User: The target is phospholipase C from Micromonospora: MLDVGGDTGALIIYTGRDQHGREIEISRVDQGGAVRTHSAVRERIVRDGVFHSAVYPDLTAGLYTVWWDEETPAGTISVNGGSIAEFTWPTSPSRSA

The starting nanobody, numbered sequentially like the target, is: QVQLVESGGALVQPGGSLRLSCAASGFTIIFAVMRWYRQAPGKEREWVAGILVILDETKYEDSVKGRFTISRDDARNTVYLQMNSLKPEDTAVYYCAKAKNPDYFDEPAYWGQGTQVTVSS

Predicted complex (target, then binder):
């Protein structure tokens, strides 16, 4: 089995409308929390309806931390090459599962 | 290696139409944010249109809304800009770009070489 995609995918973080405009940071687990990429939650009006999300295009495959704030994780999500990872924004910050 | 190659620029009369193409290689457009920019002589490069491909979400600069349409052909890894009702003020070099973020208009990660569009009678 060959990995033909160059290990690129994307991440969508779904939220409620109450998070509109929030800047949500993510980082690769293997690079720690210092190097972060951010995207803002936007209202998305598409053929299938209206929802709120932050979108991270063109991500290198790997395991990502989704950050609630500067110091608090909201969770982790694996981004696989050739696919779109989907993460649901939690109602409270991540604690030990 | 990432490459973007624009084509389809031409000289047209006001009211005419053109379709620009942006052939991408070295990555797949389906996970990307693709944009068109233009630069008229003596002016700064300005954003024209964009598409967040995974959501099929399109956006347009106000002066081109209703006249220009951005689209894609995933099988050909190509983005298009259909330009209708062209006006002399649309005269510019048009650039395809691969952006870093869907909603943040910092310098794009990669640019094409540009294609000249001239609207003149």
């Amino acid at each position: 089995m060959l990995d033909v995609g160059g290990d690129t995918g994307a991440l969508i973080i779904y939220t409620g409308r109450d998070q509109h405009g929030r800047e949500i940071e993510i980082s690769r687990v293997d690079q720690g929390g210092a190097v972060r990429t951010h995207s803002a939650v936007r209202e998305r009006i598409v053929r299938d309806g209206v929802f709120h999300s932050a979108v991270y295009p063109d991500l290198t495959a790997g395991l990502y931390t989704v950050w609630w704030d500067e110091e608090t994780p909201a969770g982790t999500i694996s981004v696989n090459g050739g696919s779109i990872a989907e993460f649901t924004w939690p109602t409270s910050p991540s604690r030990s599962a | 290696q990432v490459q973007l190659v624009e084509s389809g620029g031409a000289l047209v009369q006001p009211g005419g139409s053109l379709r620009l193409s942006c052939a991408a290689s070295g990555f797949t457009i389906i996970f990307a944010v693709m944009r068109w920019y233009r630069q008229a002589p003596g002016k700064e490069r300005e954003w024209v249109a964009g598409i967040l491909v995974i959501l099929d979400e399109t956006k347009y600069e106000d002066s081109v809304k209703g006249r220009f349409t951005i689209s894609r052909d995933d099988a050909r890894n190509t983005v298009y800009l259909q330009m209708n009702s062209l006006k002399p003020e649309d005269t510019a070099v048009y650039y395809c770009a691969k952006a870093k973020n869907p909603d943040y208009f910092d310098e794009p990660a990669y640019w094409g070489q540009g294609t000249q569009v001239t609207v003149s009678s």

All structures and binding outcomes here are computed predictions, not measurements.

What happens to binding when the nanobody carries Ala32Lys, Lys98Arg and Asp103Asn?

Advisor: Predicted binding drops sharply, and no reliable complex emerges. Originally, binder Lys98 and Asp103 form salt bridges with target Asp58 and Arg44. Disturbing these may hurt, but the three mutations cannot be separated.

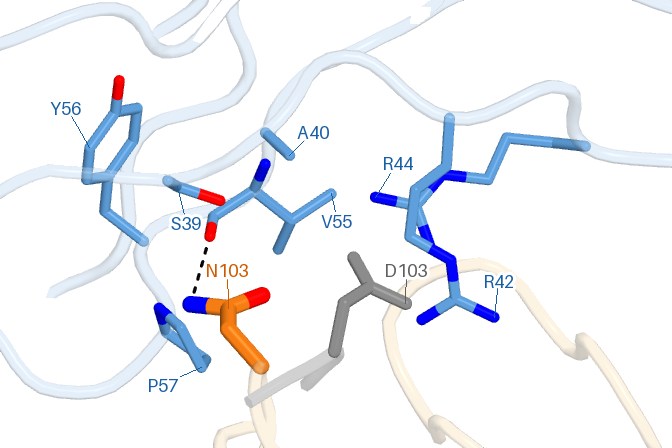
Asp103Asn near target Arg42 and Arg44, with the old side chain gray, the new one orange and target residues blue. Dashes in these pictures mark polar contacts in a single prediction; the text follows the consensus of the predictions, so the two can differ.

User: Does the binder attach better after Ile54Phe?

Advisor: Yes, it is predicted to attach better. This CDR2 position keeps its contacts with target Ile12, Val55 and Ile84 and adds Ala10, although binder Leu55 leaves target Arg44. The larger ring probably fills this hydrophobic patch more fully. This mutant becomes the template, the design that further mutations build on.

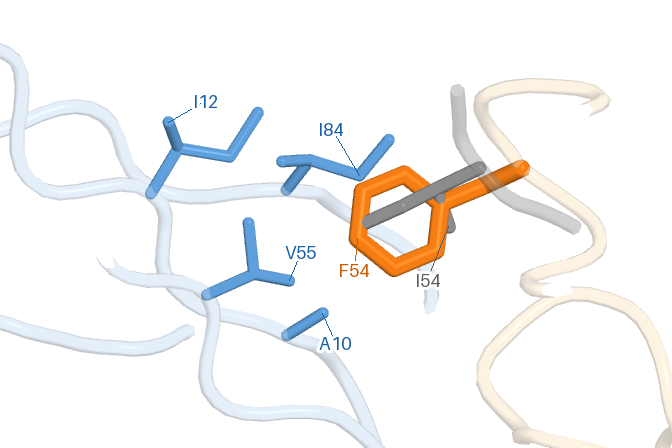
Ile54Phe with target Ala10, Ile12, Val55 and Ile84.

User: Is the Thr28Val, Ala32Ser mutant a stronger or weaker binder than the template?

Advisor: A stronger one, by prediction. In CDR1, Ser32 hydrogen-bonds to target Asp58, which alanine's methyl cannot do. Val28 brushes target Leu2, Asp3 and Gly5, where threonine has no stable contact. Either could contribute, and both join the template.

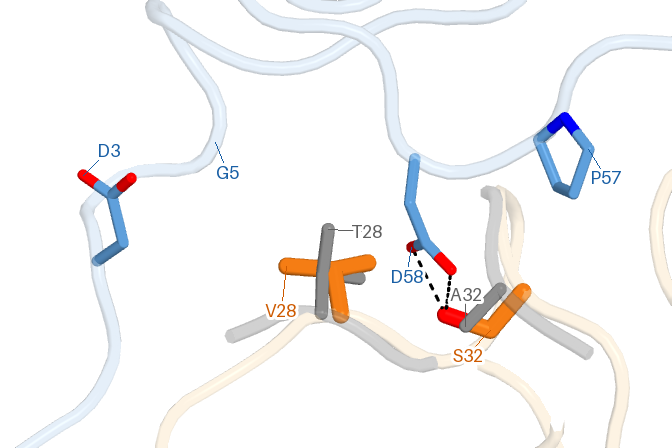
Thr28Val and Ala32Ser with target Asp3, Gly5, Pro57 and Asp58.

User: Do Gly26Met and Asp103Trp leave binding intact?

Advisor: No, they severely impair predicted binding, leaving the pose uncertain. The template's Asp103, in CDR3, lies against target Arg42 and pairs with Arg44. Bulky, neutral tryptophan may suit those arginines poorly, though Met26 in CDR1 could also matter.

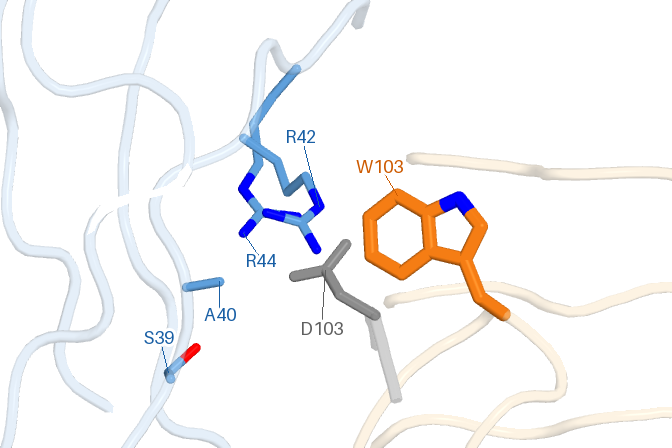
Asp103Trp, overlaid on the template's pose, near target Arg42 and Arg44.

User: With Ser32Asn and Ala99Tyr, would you call the binder stronger or weaker?

Advisor: Much weaker, as modelled. Binder Asn32 still touches target Asp58 but loses serine's hydrogen bond, and Tyr99 in CDR3 finds no lasting partner. Binder Phe31 and Tyr104 also lose contact with target Thr8 and Ala40, suggesting that the larger side chains shift the loops.

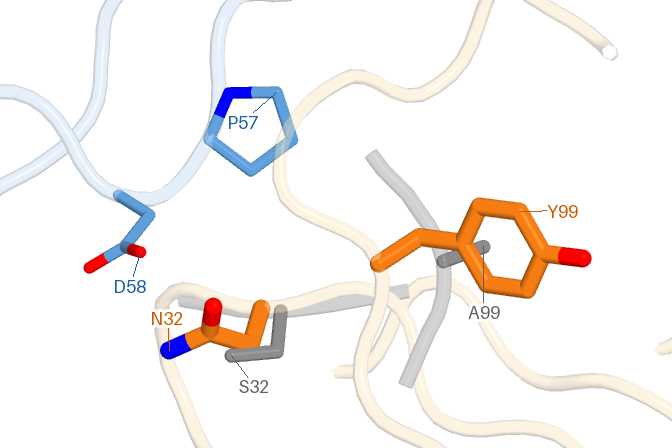
Ser32Asn and Ala99Tyr beside target Pro57 and Asp58.

User: True or false: Asp56Gly with Asn101Phe would favor binding.

Advisor: False; the prediction strongly disfavors it. Binder Asp56 loses its salt bridge to target Arg47, and position 101 trades a hydrogen bond to target Ser39 for a glancing contact with His38. Binder Tyr104 also lets go of target Ser39 and Ala40. The lost polar pairings plausibly contribute.

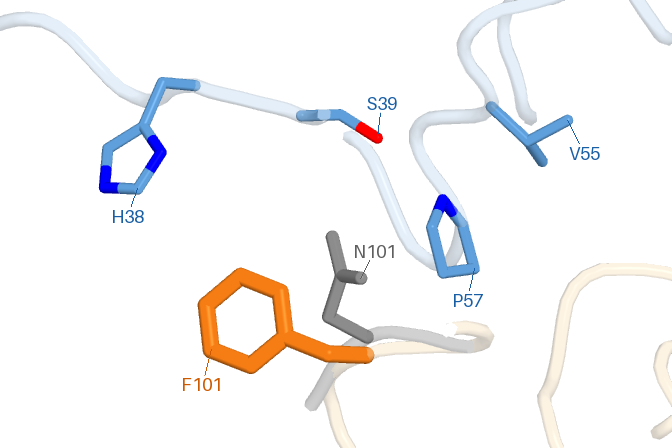
Asn101Phe near target His38 and Ser39.

User: What happens with Phe31Ser and Glu57Val?

Advisor: Binding likely falls steeply, with no dependable pose. In the template, Phe31 in CDR1 rests on target Thr8, Gly9, Gly82, Ser83 and Ile84, while Glu57 in CDR2 pairs with target Arg44. The mutant removes both the ring and the charge, and either loss could be costly.

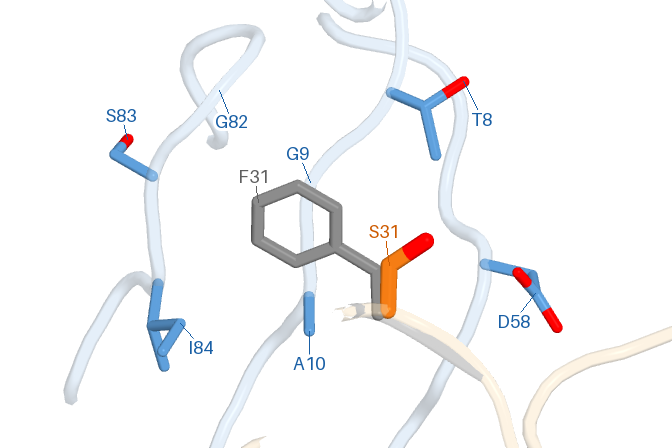
Phe31Ser, overlaid on the template's pose, with target Gly9, Gly82, Ser83 and Ile84.

User: Does it attach better after Asn101Gly and Tyr104Trp?

Advisor: No, it is expected to attach less well. Binder Tyr104 hydrogen-bonds to target Glu23 and the Ala40 backbone, whereas tryptophan, lacking the hydroxyl, only grazes target Arg42. Binder Gly101 also gives up asparagine's hydrogen bond to target Ser39, so CDR3 appears less firmly held.

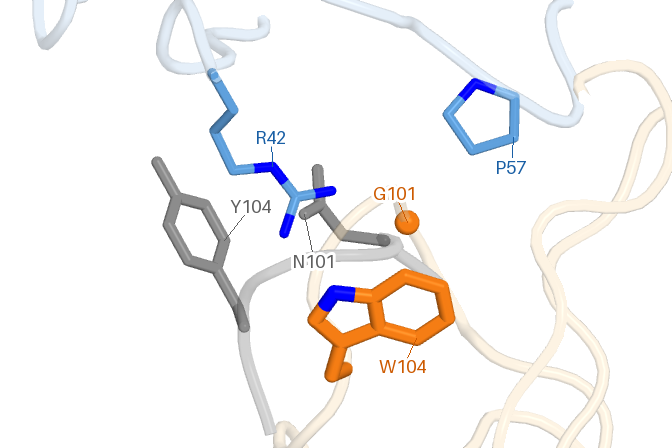
Tyr104Trp and Asn101Gly near target Arg42 and Pro57, with the template overlaid on the mutant's pose.

User: Which describes the Leu55Phe, Glu57Leu, Tyr104Arg mutant: stronger or weaker?

Advisor: Far weaker in the prediction, which cannot place it reliably. It removes binder Glu57's charge beside target Arg44 and binder Tyr104's hydroxyl, and enlarges the residue next to target Phe51. Their separate effects are unknown.

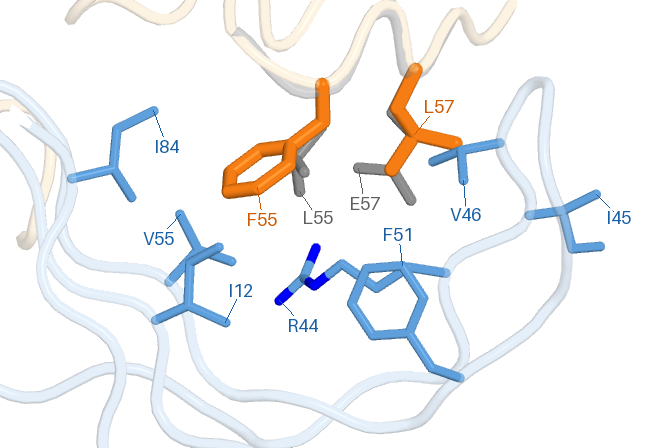
Leu55Phe and Glu57Leu, overlaid on the template's pose, with target Arg44, Val46 and Phe51.

User: Do Gly26Tyr, Phe27Asp and Lys100Tyr leave binding intact?

Advisor: No, they impair modelled binding. These positions touch the target lightly at most, before or after, so their own contacts do not explain it. Binder Tyr104 loses its hold on target Ser39 and Ala40, which suggests an indirect effect on loop shape.

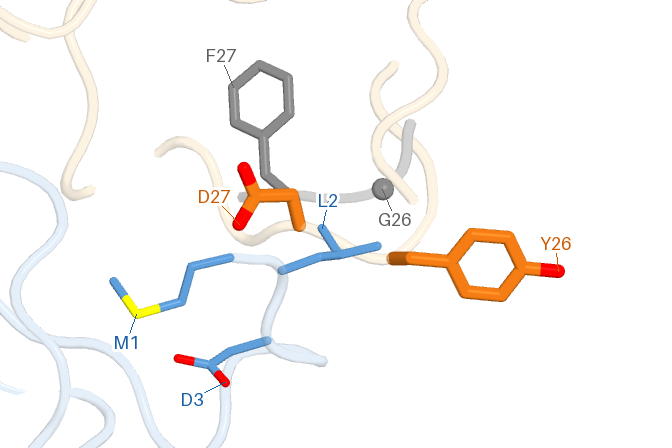
Gly26Tyr and Phe27Asp near target Met1, Leu2 and Asp3.

User: Would Val33Ile, Leu52Ile and Asn101Thr give a stronger or weaker binder?

Advisor: Stronger, as computed. Binder Ile33 and Ile52 keep their predecessors' contacts with target Pro57 and Val55. Nearby, binder Phe54 gains target Pro57, and binder Leu55 gains target Arg44 and Val55. CDR3 loosens: Thr101 lacks the hydrogen bond to target Ser39, Pro102 leaves target Pro57, and Asp103 leaves target Arg42 and Arg44. Closer CDR2 packing may outweigh those losses. All three mutations enter the template.

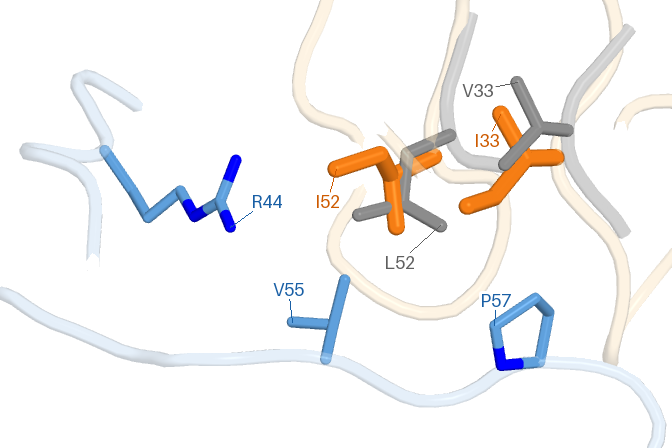
Leu52Ile and Val33Ile with target Arg44, Val55 and Pro57.

User: True or false: Phe31Val would favor binding.

Advisor: False; predicted binding is far worse, without a trustworthy pose. Binder Phe31 spans target Gly9, Ala10, Gly82, Ser83 and Ile84, and its backbone hydrogen-bonds to that of target Asp58. Valine is hydrophobic too, but probably too short to cover this surface.

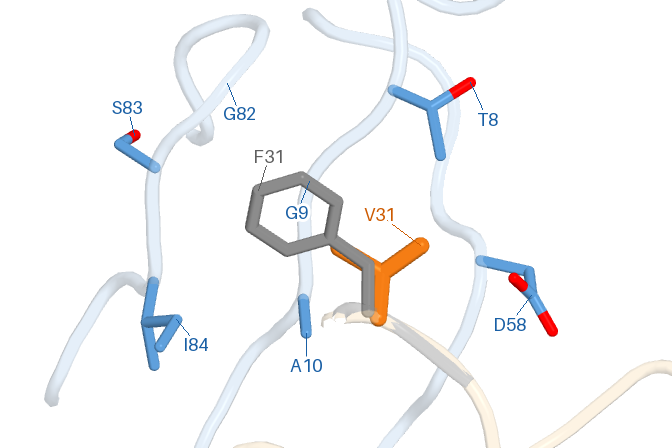
Phe31Val, overlaid on the template's pose, with target Gly9, Ala10, Asp58 and Ile84.

User: What happens to binding with Ile52Lys?

Advisor: It likely drops a long way, and the mutant's placement is uncertain. Binder Ile52 sits against target Val55, so lysine would presumably bury a charge on a nonpolar surface, near the like charge of target Arg44.

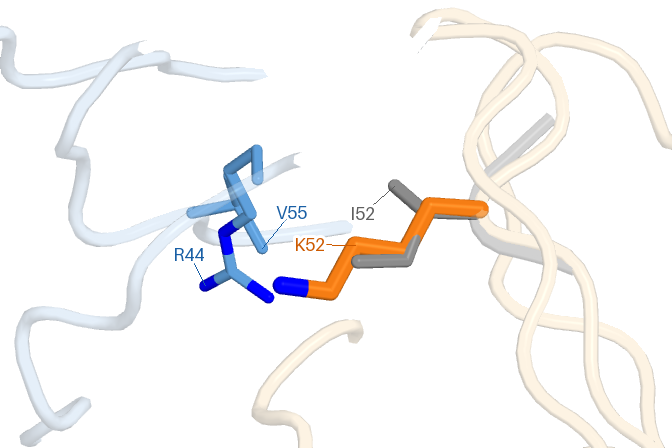
Ile52Lys, overlaid on the template's pose, beside target Arg44 and Val55.

User: Does the binder attach better after Ile52Leu and Pro102Gly?

Advisor: No, it is predicted to attach much less well. Binder Leu52 still meets target Val55, but Gly102 only skims that residue, where proline rests against it. Binder Phe54 loses target Ile12 and Pro57, and binder Leu55 loses target Val55. Glycine may loosen CDR3, while leucine's different branching may unsettle CDR2.

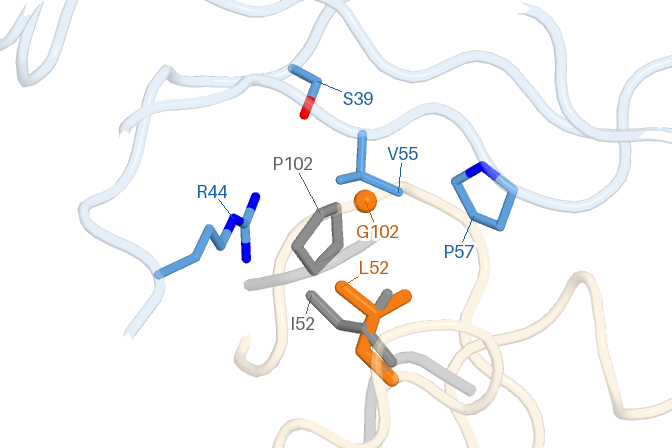
Pro102Gly and Ile52Leu with target Ser39, Val55 and Pro57.

User: Is the Leu55Ile, Asp103Glu mutant stronger or weaker than the template?

Advisor: Stronger, in the prediction. Binder Ile55 keeps leucine's contacts with target Ile12, Arg44, Phe51 and Val55. Binder Glu103, one methylene longer than the unengaged aspartate, forms a salt bridge with target Arg42, and binder Val28 settles against target Val4. The bridge is a plausible cause, though not isolated. The template takes both mutations.

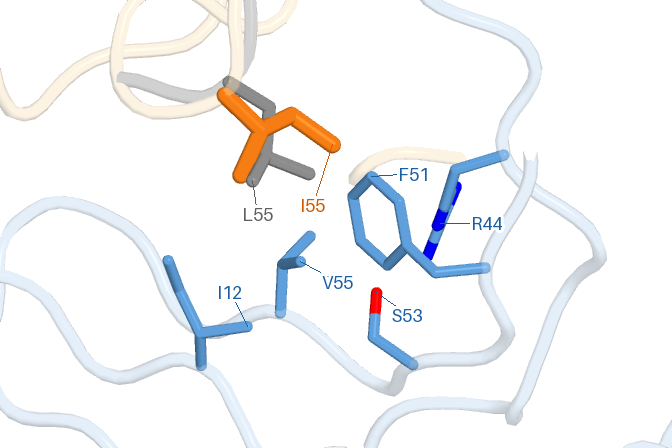
Leu55Ile with target Ile12, Arg44, Phe51 and Val55.

User: Do Phe54Ile and Pro102Ser leave binding intact?

Advisor: No, computed binding suffers greatly, with no convincing complex. This undoes the earlier favorable mutation at binder position 54 and replaces the rigid proline against target Val55 with a small polar residue. Both probably thin the hydrophobic contact.

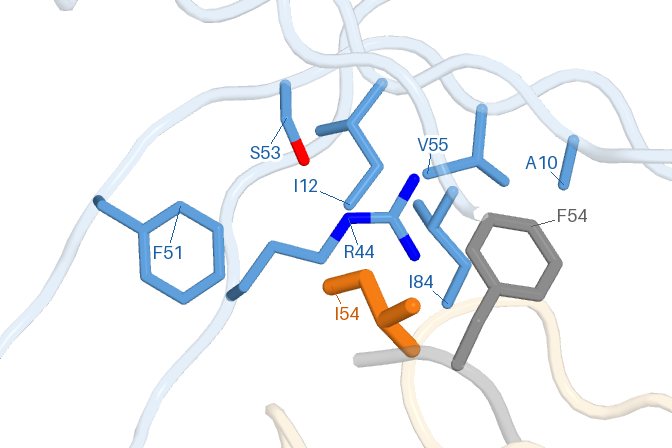
Phe54Ile with target Ala10, Ile12, Val55 and Ile84.

User: Would you call the binder stronger or weaker with Ile52Phe and Glu103Trp?

Advisor: Much weaker, by prediction, and its pose is unresolved. Phenylalanine may crowd the space beside target Val55, while tryptophan cannot keep the salt bridge to target Arg42.

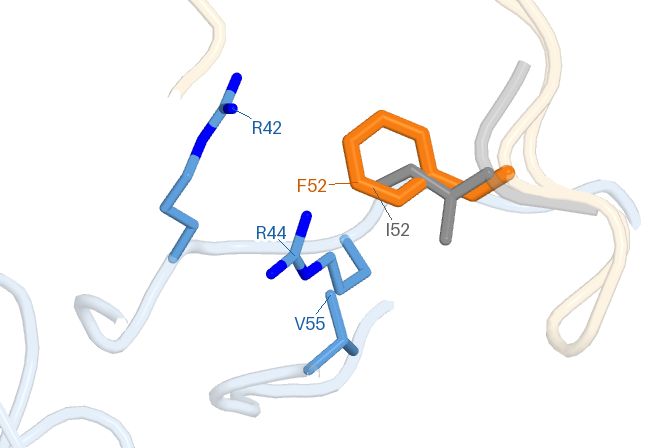
Ile52Phe near target Arg42, Arg44 and Val55.

User: True or false: Phe54Tyr with Ala99Val would favor binding.

Advisor: False; modelled binding is far poorer, with no reliable pose. Tyrosine may push a hydroxyl into the nonpolar patch around target Ala10, Ile12 and Ile84. Valine also adds bulk near target Asp58, so the hydroxyl cannot take sole blame.

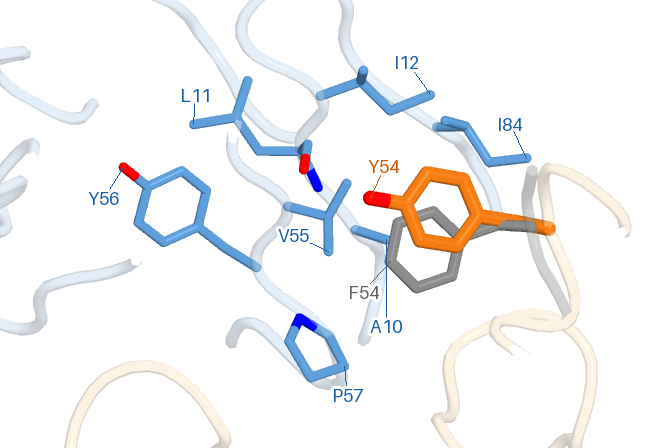
Phe54Tyr, overlaid on the template's pose, with target Ala10, Ile12, Val55 and Ile84.

User: Which design is best overall?

Advisor: The template carrying Thr28Val, Ala32Ser, Val33Ile, Leu52Ile, Ile54Phe, Leu55Ile, Asn101Thr and Asp103Glu has a confidently modelled interface and is predicted to bind far better than the starting nanobody: QVQLVESGGALVQPGGSLRLSCAASGFVIIFSIMRWYRQAPGKEREWVAGIIVFIDETKYEDSVKGRFTISRDDARNTVYLQMNSLKPEDTAVYYCAKAKTPEYFDEPAYWGQGTQVTVSS

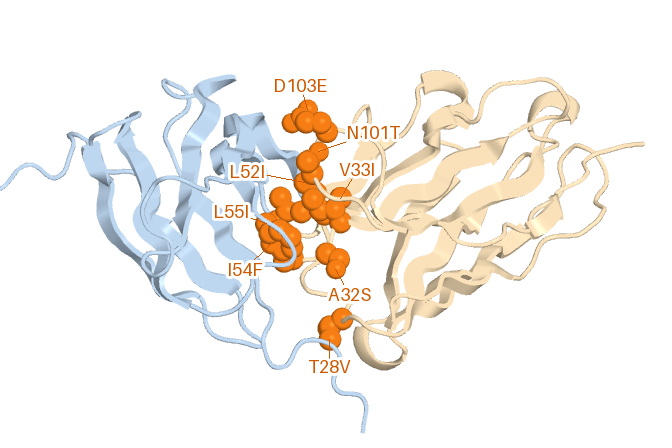
The final complex, with the target pale blue, the binder pale orange and the mutated side chains as orange spheres.

User: What does this target want from a binder?

Advisor: The predictions favor a closely fitted hydrophobic center over target Ala10, Ile12, Val55, Pro57 and Ile84. The binder supplies it with phenylalanines at 31 and 54, isoleucines at 33, 52 and 55, and proline at 102. Single mutations support the choices at 31, 52 and 54, while the others rest on combined mutations and contacts.

Around that center, they favor polar partners: binder Ser32 and Lys98 for target Asp58, binder Glu57 for target Arg44, and binder Glu103 for target Arg42.

They disfavor shrinking the binder's side chains at 31 or 54, or putting lysine at 52. Less certainly, since these changes come combined with others, they argue against extra bulk at 32, 52 or 99, tyrosine at 54, replacing Pro102, or removing the acids at 57 and 103.